Researcher: The target is the sulfate adenylyltransferase subunit 1 domain protein from Mycobacteroides abscessus, and the binder is an antibody Fv.

Target: MDASRGDLIASLDVPDPVSELDGTVCWLADKPLKAGARLLLKHGTRTVPAIIGALVERFDEQNLSADPAPESLELNDIGQISIRLAEAISVDEYVDDRTAGSFLLIDPSSGNTLAAGLVGNALRAVELNRA

Starting design: VH: EVQLVQSGAEVKKPGASVKVSCKASGYTFEDDDIYWVRQAPGQGLEWIGEIKPDYGYTNFNEKFKSRATLTVDTSTSTAYLELSSLRSEDTAVYYCARDGIFDYWGQGTLVTVSS VL: DIQMTQSPSSLSASVGDRVTITCKASQNTKYENAWFQQKPGKAPKGLIYSATRLQSGVPSRFSGSGSGTDFTLTISSLQPEDFATYYCQQININSDTFGQGTKVEIK

Predicted starting complex, target first:
Amino acid sequence: MDASRGDLIASLDVPDPVSELDGTVCWLADKPLKAGARLLLKHGTRTVPAIIGALVERFDEQNLSADPAPESLELNDIGQISIRLAEAISVDEYVDDRTAGSFLLIDPSSGNTLAAGLVGNALRAVELNRA
Amino acid sequence: EVQLVQSGAEVKKPGASVKVSCKASGYTFEDDDIYWVRQAPGQGLEWIGEIKPDYGYTNFNEKFKSRATLTVDTSTSTAYLELSSLRSEDTAVYYCARDGIFDYWGQGTLVTVSS
Amino acid sequence: DIQMTQSPSSLSASVGDRVTITCKASQNTKYENAWFQQKPGKAPKGLIYSATRLQSGVPSRFSGSGSGTDFTLTISSLQPEDFATYYCQQININSDTFGQGTKVEIK
Repeated sequence: MDASRGDLIASLDVPDPVSELDGTVCWLADKPLKAGARLLLKHGTRTVPAIIGALVERFDEQNLSADPAPESLELNDIGQISIRLAEAISVDEYVDDRTAGSFLLIDPSSGNTLAAGLVGNALRAVELNRA
Repeated sequence: EVQLVQSGAEVKKPGASVKVSCKASGYTFEDDDIYWVRQAPGQGLEWIGEIKPDYGYTNFNEKFKSRATLTVDTSTSTAYLELSSLRSEDTAVYYCARDGIFDYWGQGTLVTVSS
Repeated sequence: DIQMTQSPSSLSASVGDRVTITCKASQNTKYENAWFQQKPGKAPKGLIYSATRLQSGVPSRFSGSGSGTDFTLTISSLQPEDFATYYCQQININSDTFGQGTKVEIK
């Protein structure tokens, strides 16, 4: 088994672009985020229309725990969400590539940034590292 | 309690316009989008469009884009649908609903277009 | 351009039956899927969003499943108040599409 050959094969196995992703977001707007919200996702130079499919968890900073299935994310809340995209994009999880794993949520009406996001589940990554 | 209360039934002639109101209560009006859906007699549901009350952003089903206007009055927590150039096939019950998962619906407004 | 086809268009069932309604999208995409209940003369009522998540106040006998092109609403034990028409919805970024409806009638 040749490690250099395996490395080349692994580098050629770029993940297929996705039209659905999970992300950890910090909500930066006064208007609460709710499921079904229609907004824009910016990743690198790409800006694509997006729908928020579900609010999966809201992080409780005081207890390092999560509130499951919150009704909303409020200003400064950190939460896990699912996102559907109008166009497929290639992403990596943030823990694997900080640049390729970051995104913004943008208000299509005002152009304002609504959230900063990290692809994957940063909340679960924190919990695993505490062990 | 979240409520969406719509204006009463309307009877219109072809070529006229109708304006349906949807008054919201029980939540912060600017926080959630308002969606409009209609249902012709004996038919399924048809999405008309949405409005984001905080900045007035609208998005429409292409079928209605040239004839429909969505507005809000945040001081009265009321959303409006205006549909112009009415035709007999616009006869339907018109509903407003709150947010992208349609968690609360108005009671519906029957608009009848007849000559 | 996504078309939604529900099956069956109608069915007859008895109280206590397990009822399954399917909704098929014309394209294999991961659009947001939802389910609604409507009784005659009433506004629709949301049941399921995000394919599997129960709306607040909806009884646990209702469940949603599926992905890709195929979505299912299941009522595990039909109750008298569940006789209604059911609609699936696929929320598209540029438009929303509803299925044609499935009428559930008492046998």

How does the antibody sit?

Modeller: All structures and binding effects here are computed, and would need confirming by experiment. Numbering is sequential along each chain; antibody residues are marked heavy or light, and the rest are the target's.

The heavy chain meets the target's loops, with heavy D54 pairing with K31, heavy D32 with K34, and heavy Y55 and Y57 resting around S109. The light chain lies across strands, where light I93 packs against P49, A50, I51 and A86. Salt bridges join light K30 to E20, light E32 to R84 and light D96 to R38.

Researcher: What is the expected affinity change for the light Y31D mutant?

Modeller: A large predicted increase, and it becomes the parent, the design that replacements build on. The tyrosine in CDR-L1 has no steady contact, whereas the aspartate hydrogen-bonds to S82 and the backbone of A54. Nearby, light K30 gains a salt bridge with D22 and light N28 a hydrogen bond to E20, although light S50 and R53 lose contacts. A short hydrogen-bond acceptor seems to seat this loop better.

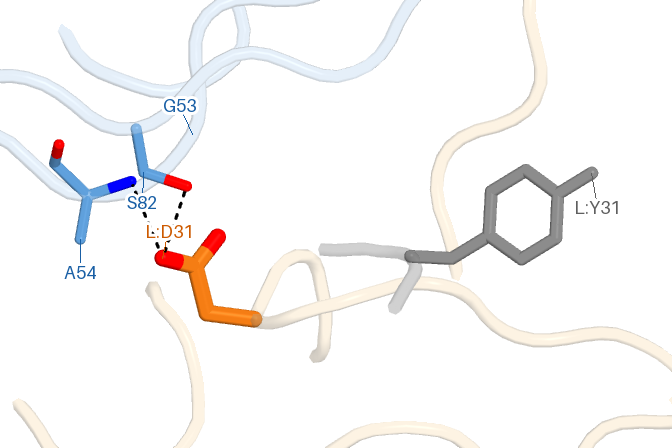
Light Y31D near target G53, A54 and S82, with the old binder laid onto the new pose, the old side chain gray, the new orange and target residues blue. Only one of the repeated predictions is pictured each time, with dashes for its possible hydrogen bonds; the description keeps to bonds found in a majority of the models.

Researcher: Does heavy Y57L strengthen or weaken the complex?

Modeller: It weakens it in the prediction, so the parent stays. The tyrosine in CDR-H2 covers P108 and S109, while leucine reaches only P108. A broad ring probably fits this loop better than a shorter, branched side chain.

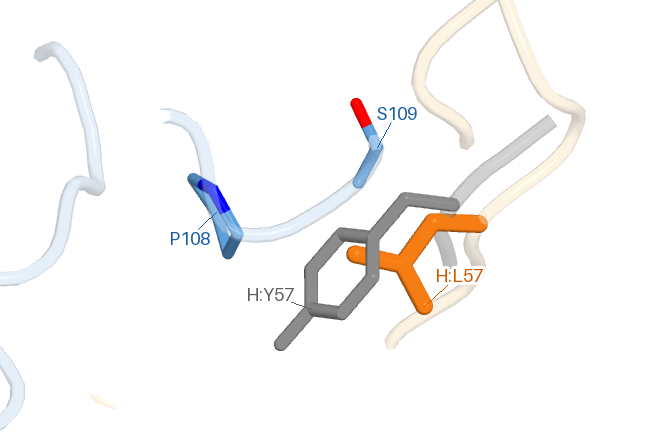
Heavy Y57L beside target P108 and S109.

Researcher: How does light K30R compare with the parent in affinity?

Modeller: Its predicted affinity falls short. Arginine keeps the salt bridges with E20 and D22 and adds hydrogen bonds to the backbone of L21 and I83. But it gives up lysine's packing on S82 and I83, and neighbouring light D31 loses its hold on A54. Those losses may outweigh the new bonds.

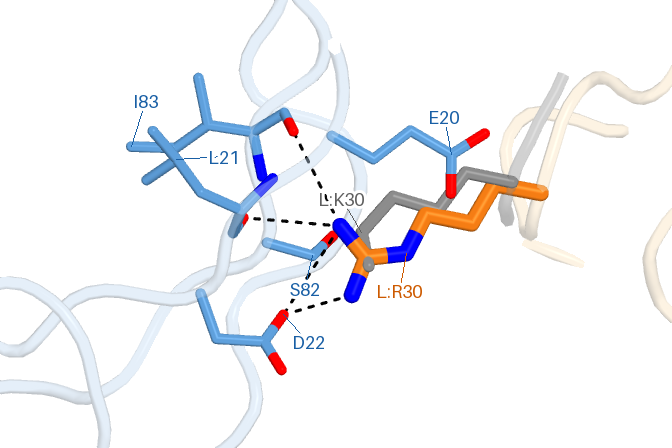
Light K30R among target E20, L21, D22, S82 and I83.

Researcher: Does light T29A+K30R+I91K+N92D leave binding intact?

Modeller: Yes, and it improves predicted binding, making this the new parent. In CDR-L3, light D92 keeps asparagine's backbone hydrogen bond to R38 and adds a salt bridge with R84. Light K91 packs on G36 and I51 as isoleucine does, despite bringing positive charge near R38. Light position 29 only grazes R84 either way, and light R30 bonds as in the previous mutant. Since that arginine is unfavorable alone, its companions presumably matter. The new salt bridge is a plausible contributor, but is not isolated.

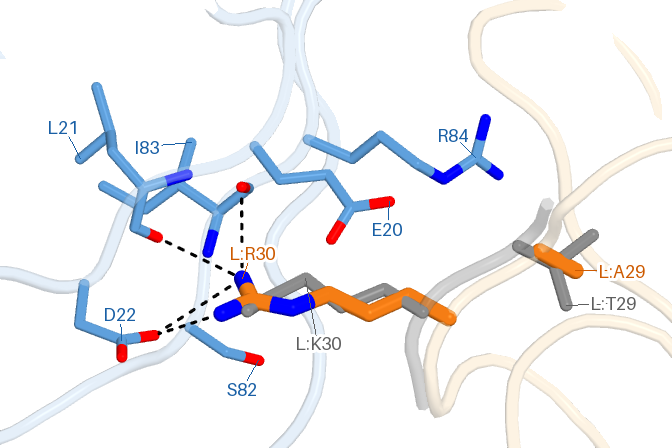
Light K30R and T29A near target E20, L21, D22, S82, I83 and R84.

Researcher: What affinity change is expected for heavy Y55I with light R30V+N94G?

Modeller: A large predicted decrease. Light V30 touches E20 and R84, but cannot supply arginine's salt bridges or its bonds to the target backbone. Light N28 also lets go of E20, and light D31 loses its hydrogen bond to A54. Heavy position 55 shifts from S110 to S109, while light 94 remains peripheral. I suspect the missing positive charge beside E20 and D22, though the replacements come together.

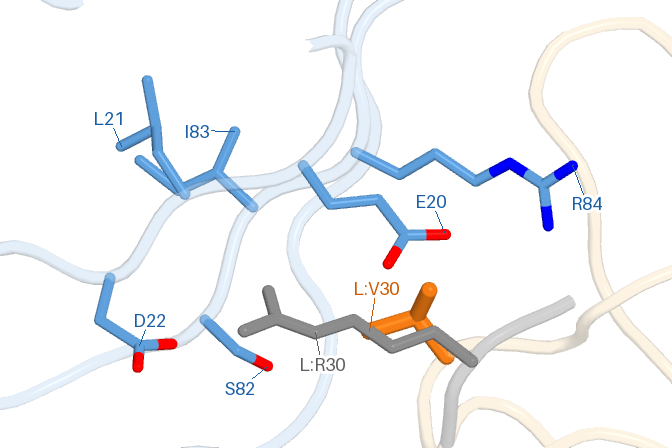
Light R30V near target E20, L21, D22, S82, I83 and R84.

Researcher: Is the complex stronger or weaker with heavy K52P+Y55R+D99L?

Modeller: Weaker, as modelled. Heavy R55 trades packing on S110 for a salt bridge with D107, but sits near the positive K31. Proline at heavy 52 loses lysine's hydrogen bond to the R38 backbone and its packing on P108. In CDR-H3, leucine at heavy 99 loses the salt bridge with K34. The new charge pair apparently cannot make up for all that.

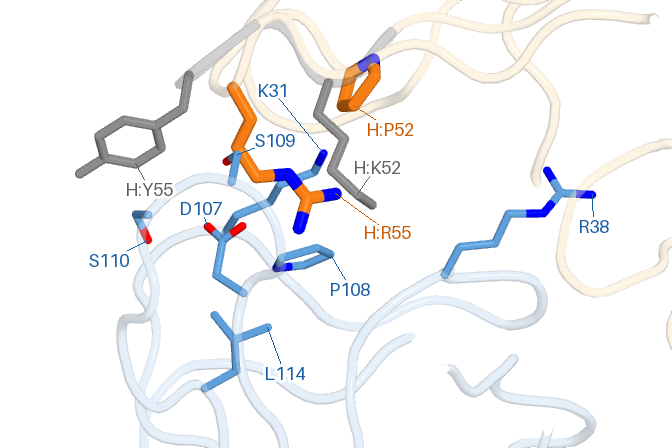
Heavy Y55R and K52P near target K31, R38, D107, P108, S109 and S110.

Researcher: How does heavy Y55E with light N28Q+D92M+I93Q measure up to the parent?

Modeller: It falls far short in predicted affinity, and its placement is too uncertain to read new contacts. In the parent, heavy Y55 rests on S110, light N28 bonds to E20, light D92 pairs with R84, and light I93 covers the patch around P49 and A86. Removing that charge and putting a polar amide on a largely nonpolar patch could each be costly.

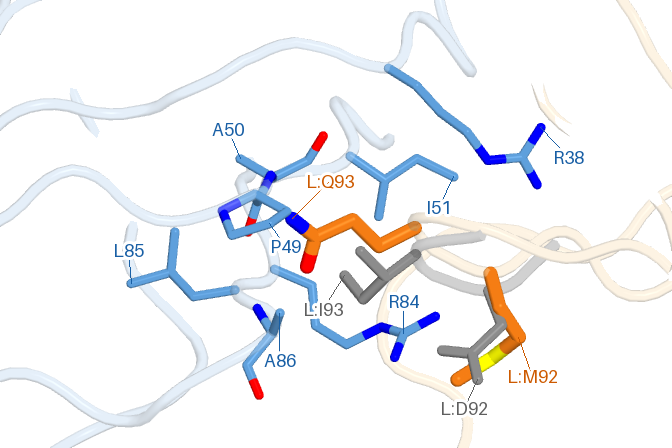
Light I93Q and D92M laid onto the parent's pose, near target R38, P49, A50, I51, R84, L85 and A86.

Researcher: Does binding survive heavy D32L+E50R with light D92Y?

Modeller: It is predicted to be severely impaired, again without a reliable pose. Each replacement removes an acid from a salt bridge: heavy D32 with K34, heavy E50 with R38, and light D92 with R84. This basic surface probably needs acidic partners, though the cost cannot be apportioned.

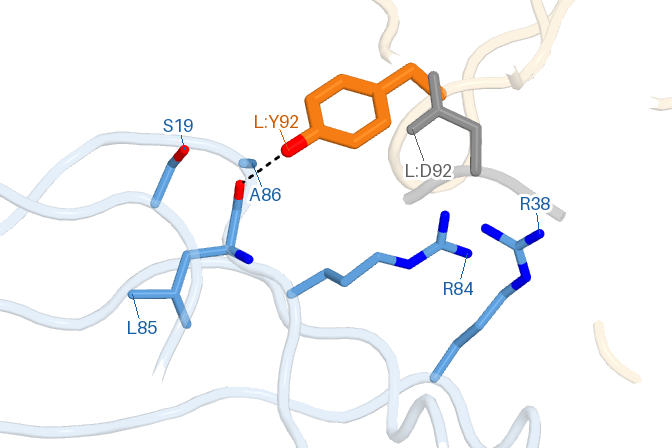
Light D92Y near target S19, R38, R84, L85 and A86.

Researcher: What change in affinity is expected from light D96S?

Modeller: A predicted decrease. Serine still hydrogen-bonds to R38, but aspartate's salt bridge is gone. Elsewhere, heavy I101 and light Y49 leave A35 as CDR-H3 picks up E71. This single replacement suggests that a neutral hydrogen bond is a poor substitute for charge here.

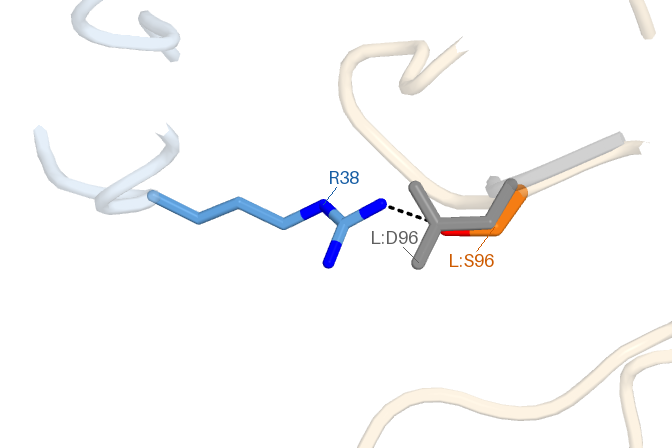
Light D96S beside target R38.

Researcher: Does light S95W tighten or loosen the complex?

Modeller: Neither, in the prediction, and the parent is kept. Serine's backbone hydrogen bond to R38 disappears, and tryptophan only brushes that residue. The position seems to tolerate bulk without profiting from it.

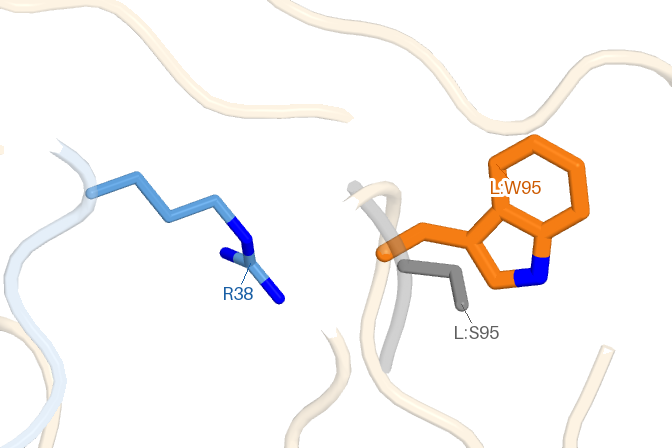
Light S95W beside target R38.

Researcher: Where does heavy Y55D+R98Y+D99P+G100P stand against the parent?

Modeller: Far below it in predicted affinity, with no dependable binding mode. Replacing heavy R98 removes a like charge near K34, but heavy D99's salt bridge with K34 goes too, as does the tyrosine resting on S110. Heavy G100 lies lightly against A35 and G36, and consecutive prolines might distort CDR-H3 there. Without a pose, that remains conjecture.

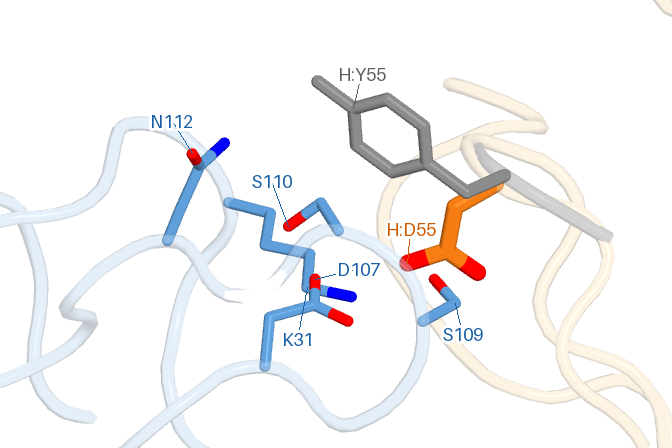
Heavy Y55D laid onto the parent's pose, near target K31, D107, S109, S110 and N112.

Researcher: Is binding preserved with heavy Y55N+Y57W and light I93V?

Modeller: Yes, predicted binding improves, and this becomes the parent. Heavy N55 exchanges packing on S110 for a hydrogen bond to D107 and contact with S109. Heavy W57 keeps P108 and S109 and extends to R38, consistent with a preference for a broad ring. Light V93 loses I51 and gains R84 while holding the rest of its patch. Any of these could contribute.

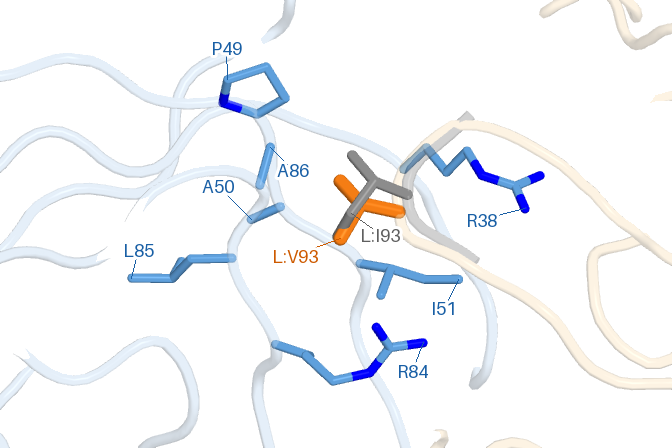
Light I93V against target R38, P49, A50, I51, R84, L85 and A86.

Researcher: What is the expected affinity change for heavy D32K+W57F+G100M with light V93F?

Modeller: A large predicted drop. Heavy K32 turns a salt bridge with K34 into a like-charge encounter, and heavy F57 retains only S109. Heavy K52 also loses its hold on R38 and P108. Heavy M100 adds packing from K34 to A37, and light F93 regains I51, yet the extra contact does not rescue the mutant. The charge reversal and smaller ring are plausible causes.

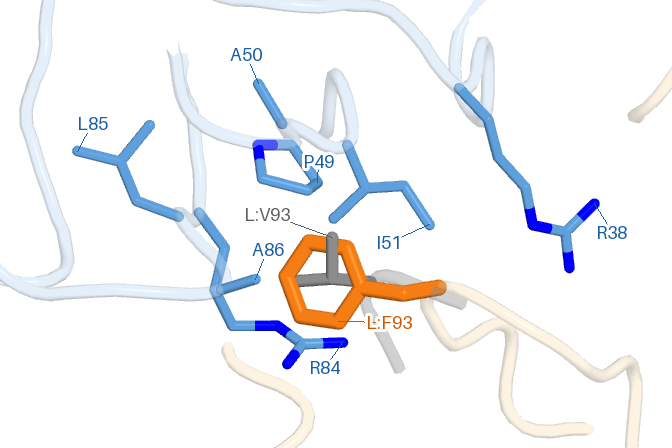
Light V93F against target R38, P49, A50, I51, R84, L85 and A86.

Researcher: Does heavy E50R with light E32V+V93I+N94Y strengthen or weaken the complex?

Modeller: It weakens it greatly in the prediction. Heavy R50 puts a positive charge against R38, where glutamate makes a salt bridge. Light V32 packs on G36 and G53 but cannot pair with R84. Light Y94 settles on A86, which asparagine only grazes, and light I93 restores its earlier contacts. Since earlier parents carry that isoleucine, the lost acids are likelier explanations.

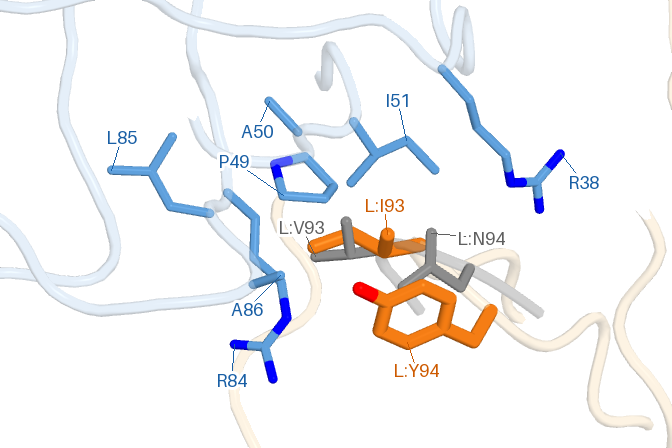
Light V93I and N94Y near target R38, P49, A50, I51, R84, L85 and A86.

Researcher: Which design comes out best overall?

Modeller: The one carrying heavy Y55N+Y57W and light T29A+K30R+Y31D+I91K+N92D+I93V. Its interface is confidently modelled, and its predicted binding is far better than the starting design's.

Final design: VH: EVQLVQSGAEVKKPGASVKVSCKASGYTFEDDDIYWVRQAPGQGLEWIGEIKPDNGWTNFNEKFKSRATLTVDTSTSTAYLELSSLRSEDTAVYYCARDGIFDYWGQGTLVTVSS VL: DIQMTQSPSSLSASVGDRVTITCKASQNARDENAWFQQKPGKAPKGLIYSATRLQSGVPSRFSGSGSGTDFTLTISSLQPEDFATYYCQQKDVNSDTFGQGTKVEIK

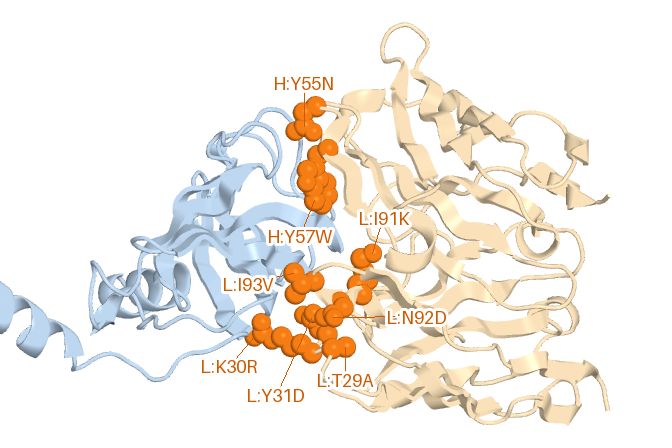
The whole final complex, with the target pale blue, the binder pale orange and side chains that differ from the start as orange spheres.

Researcher: What does this target want from a binder?

Modeller: The predictions favor acids facing its basic residues: heavy D33 and D54 at K31, heavy D32 at K34, heavy E50 and light D96 at R38, and light E32 and D92 at R84. The acidic E20 and D22 suit a positive residue at light 30, though arginine is not better than lysine on its own.

They also favor a short acceptor at light 31 for A54 and S82, a broad aromatic at heavy 57 over P108 and S109, and a branched nonpolar residue at light 93. Asparagine at heavy 55 offers D107 a neutral partner.

They argue against neutralizing or reversing those charges, shrinking heavy 57, and perhaps placing prolines in the contacting loops. The clearest evidence concerns light 31, light 96 and heavy 57, which are changed singly; most of the rest is inferred from combined replacements.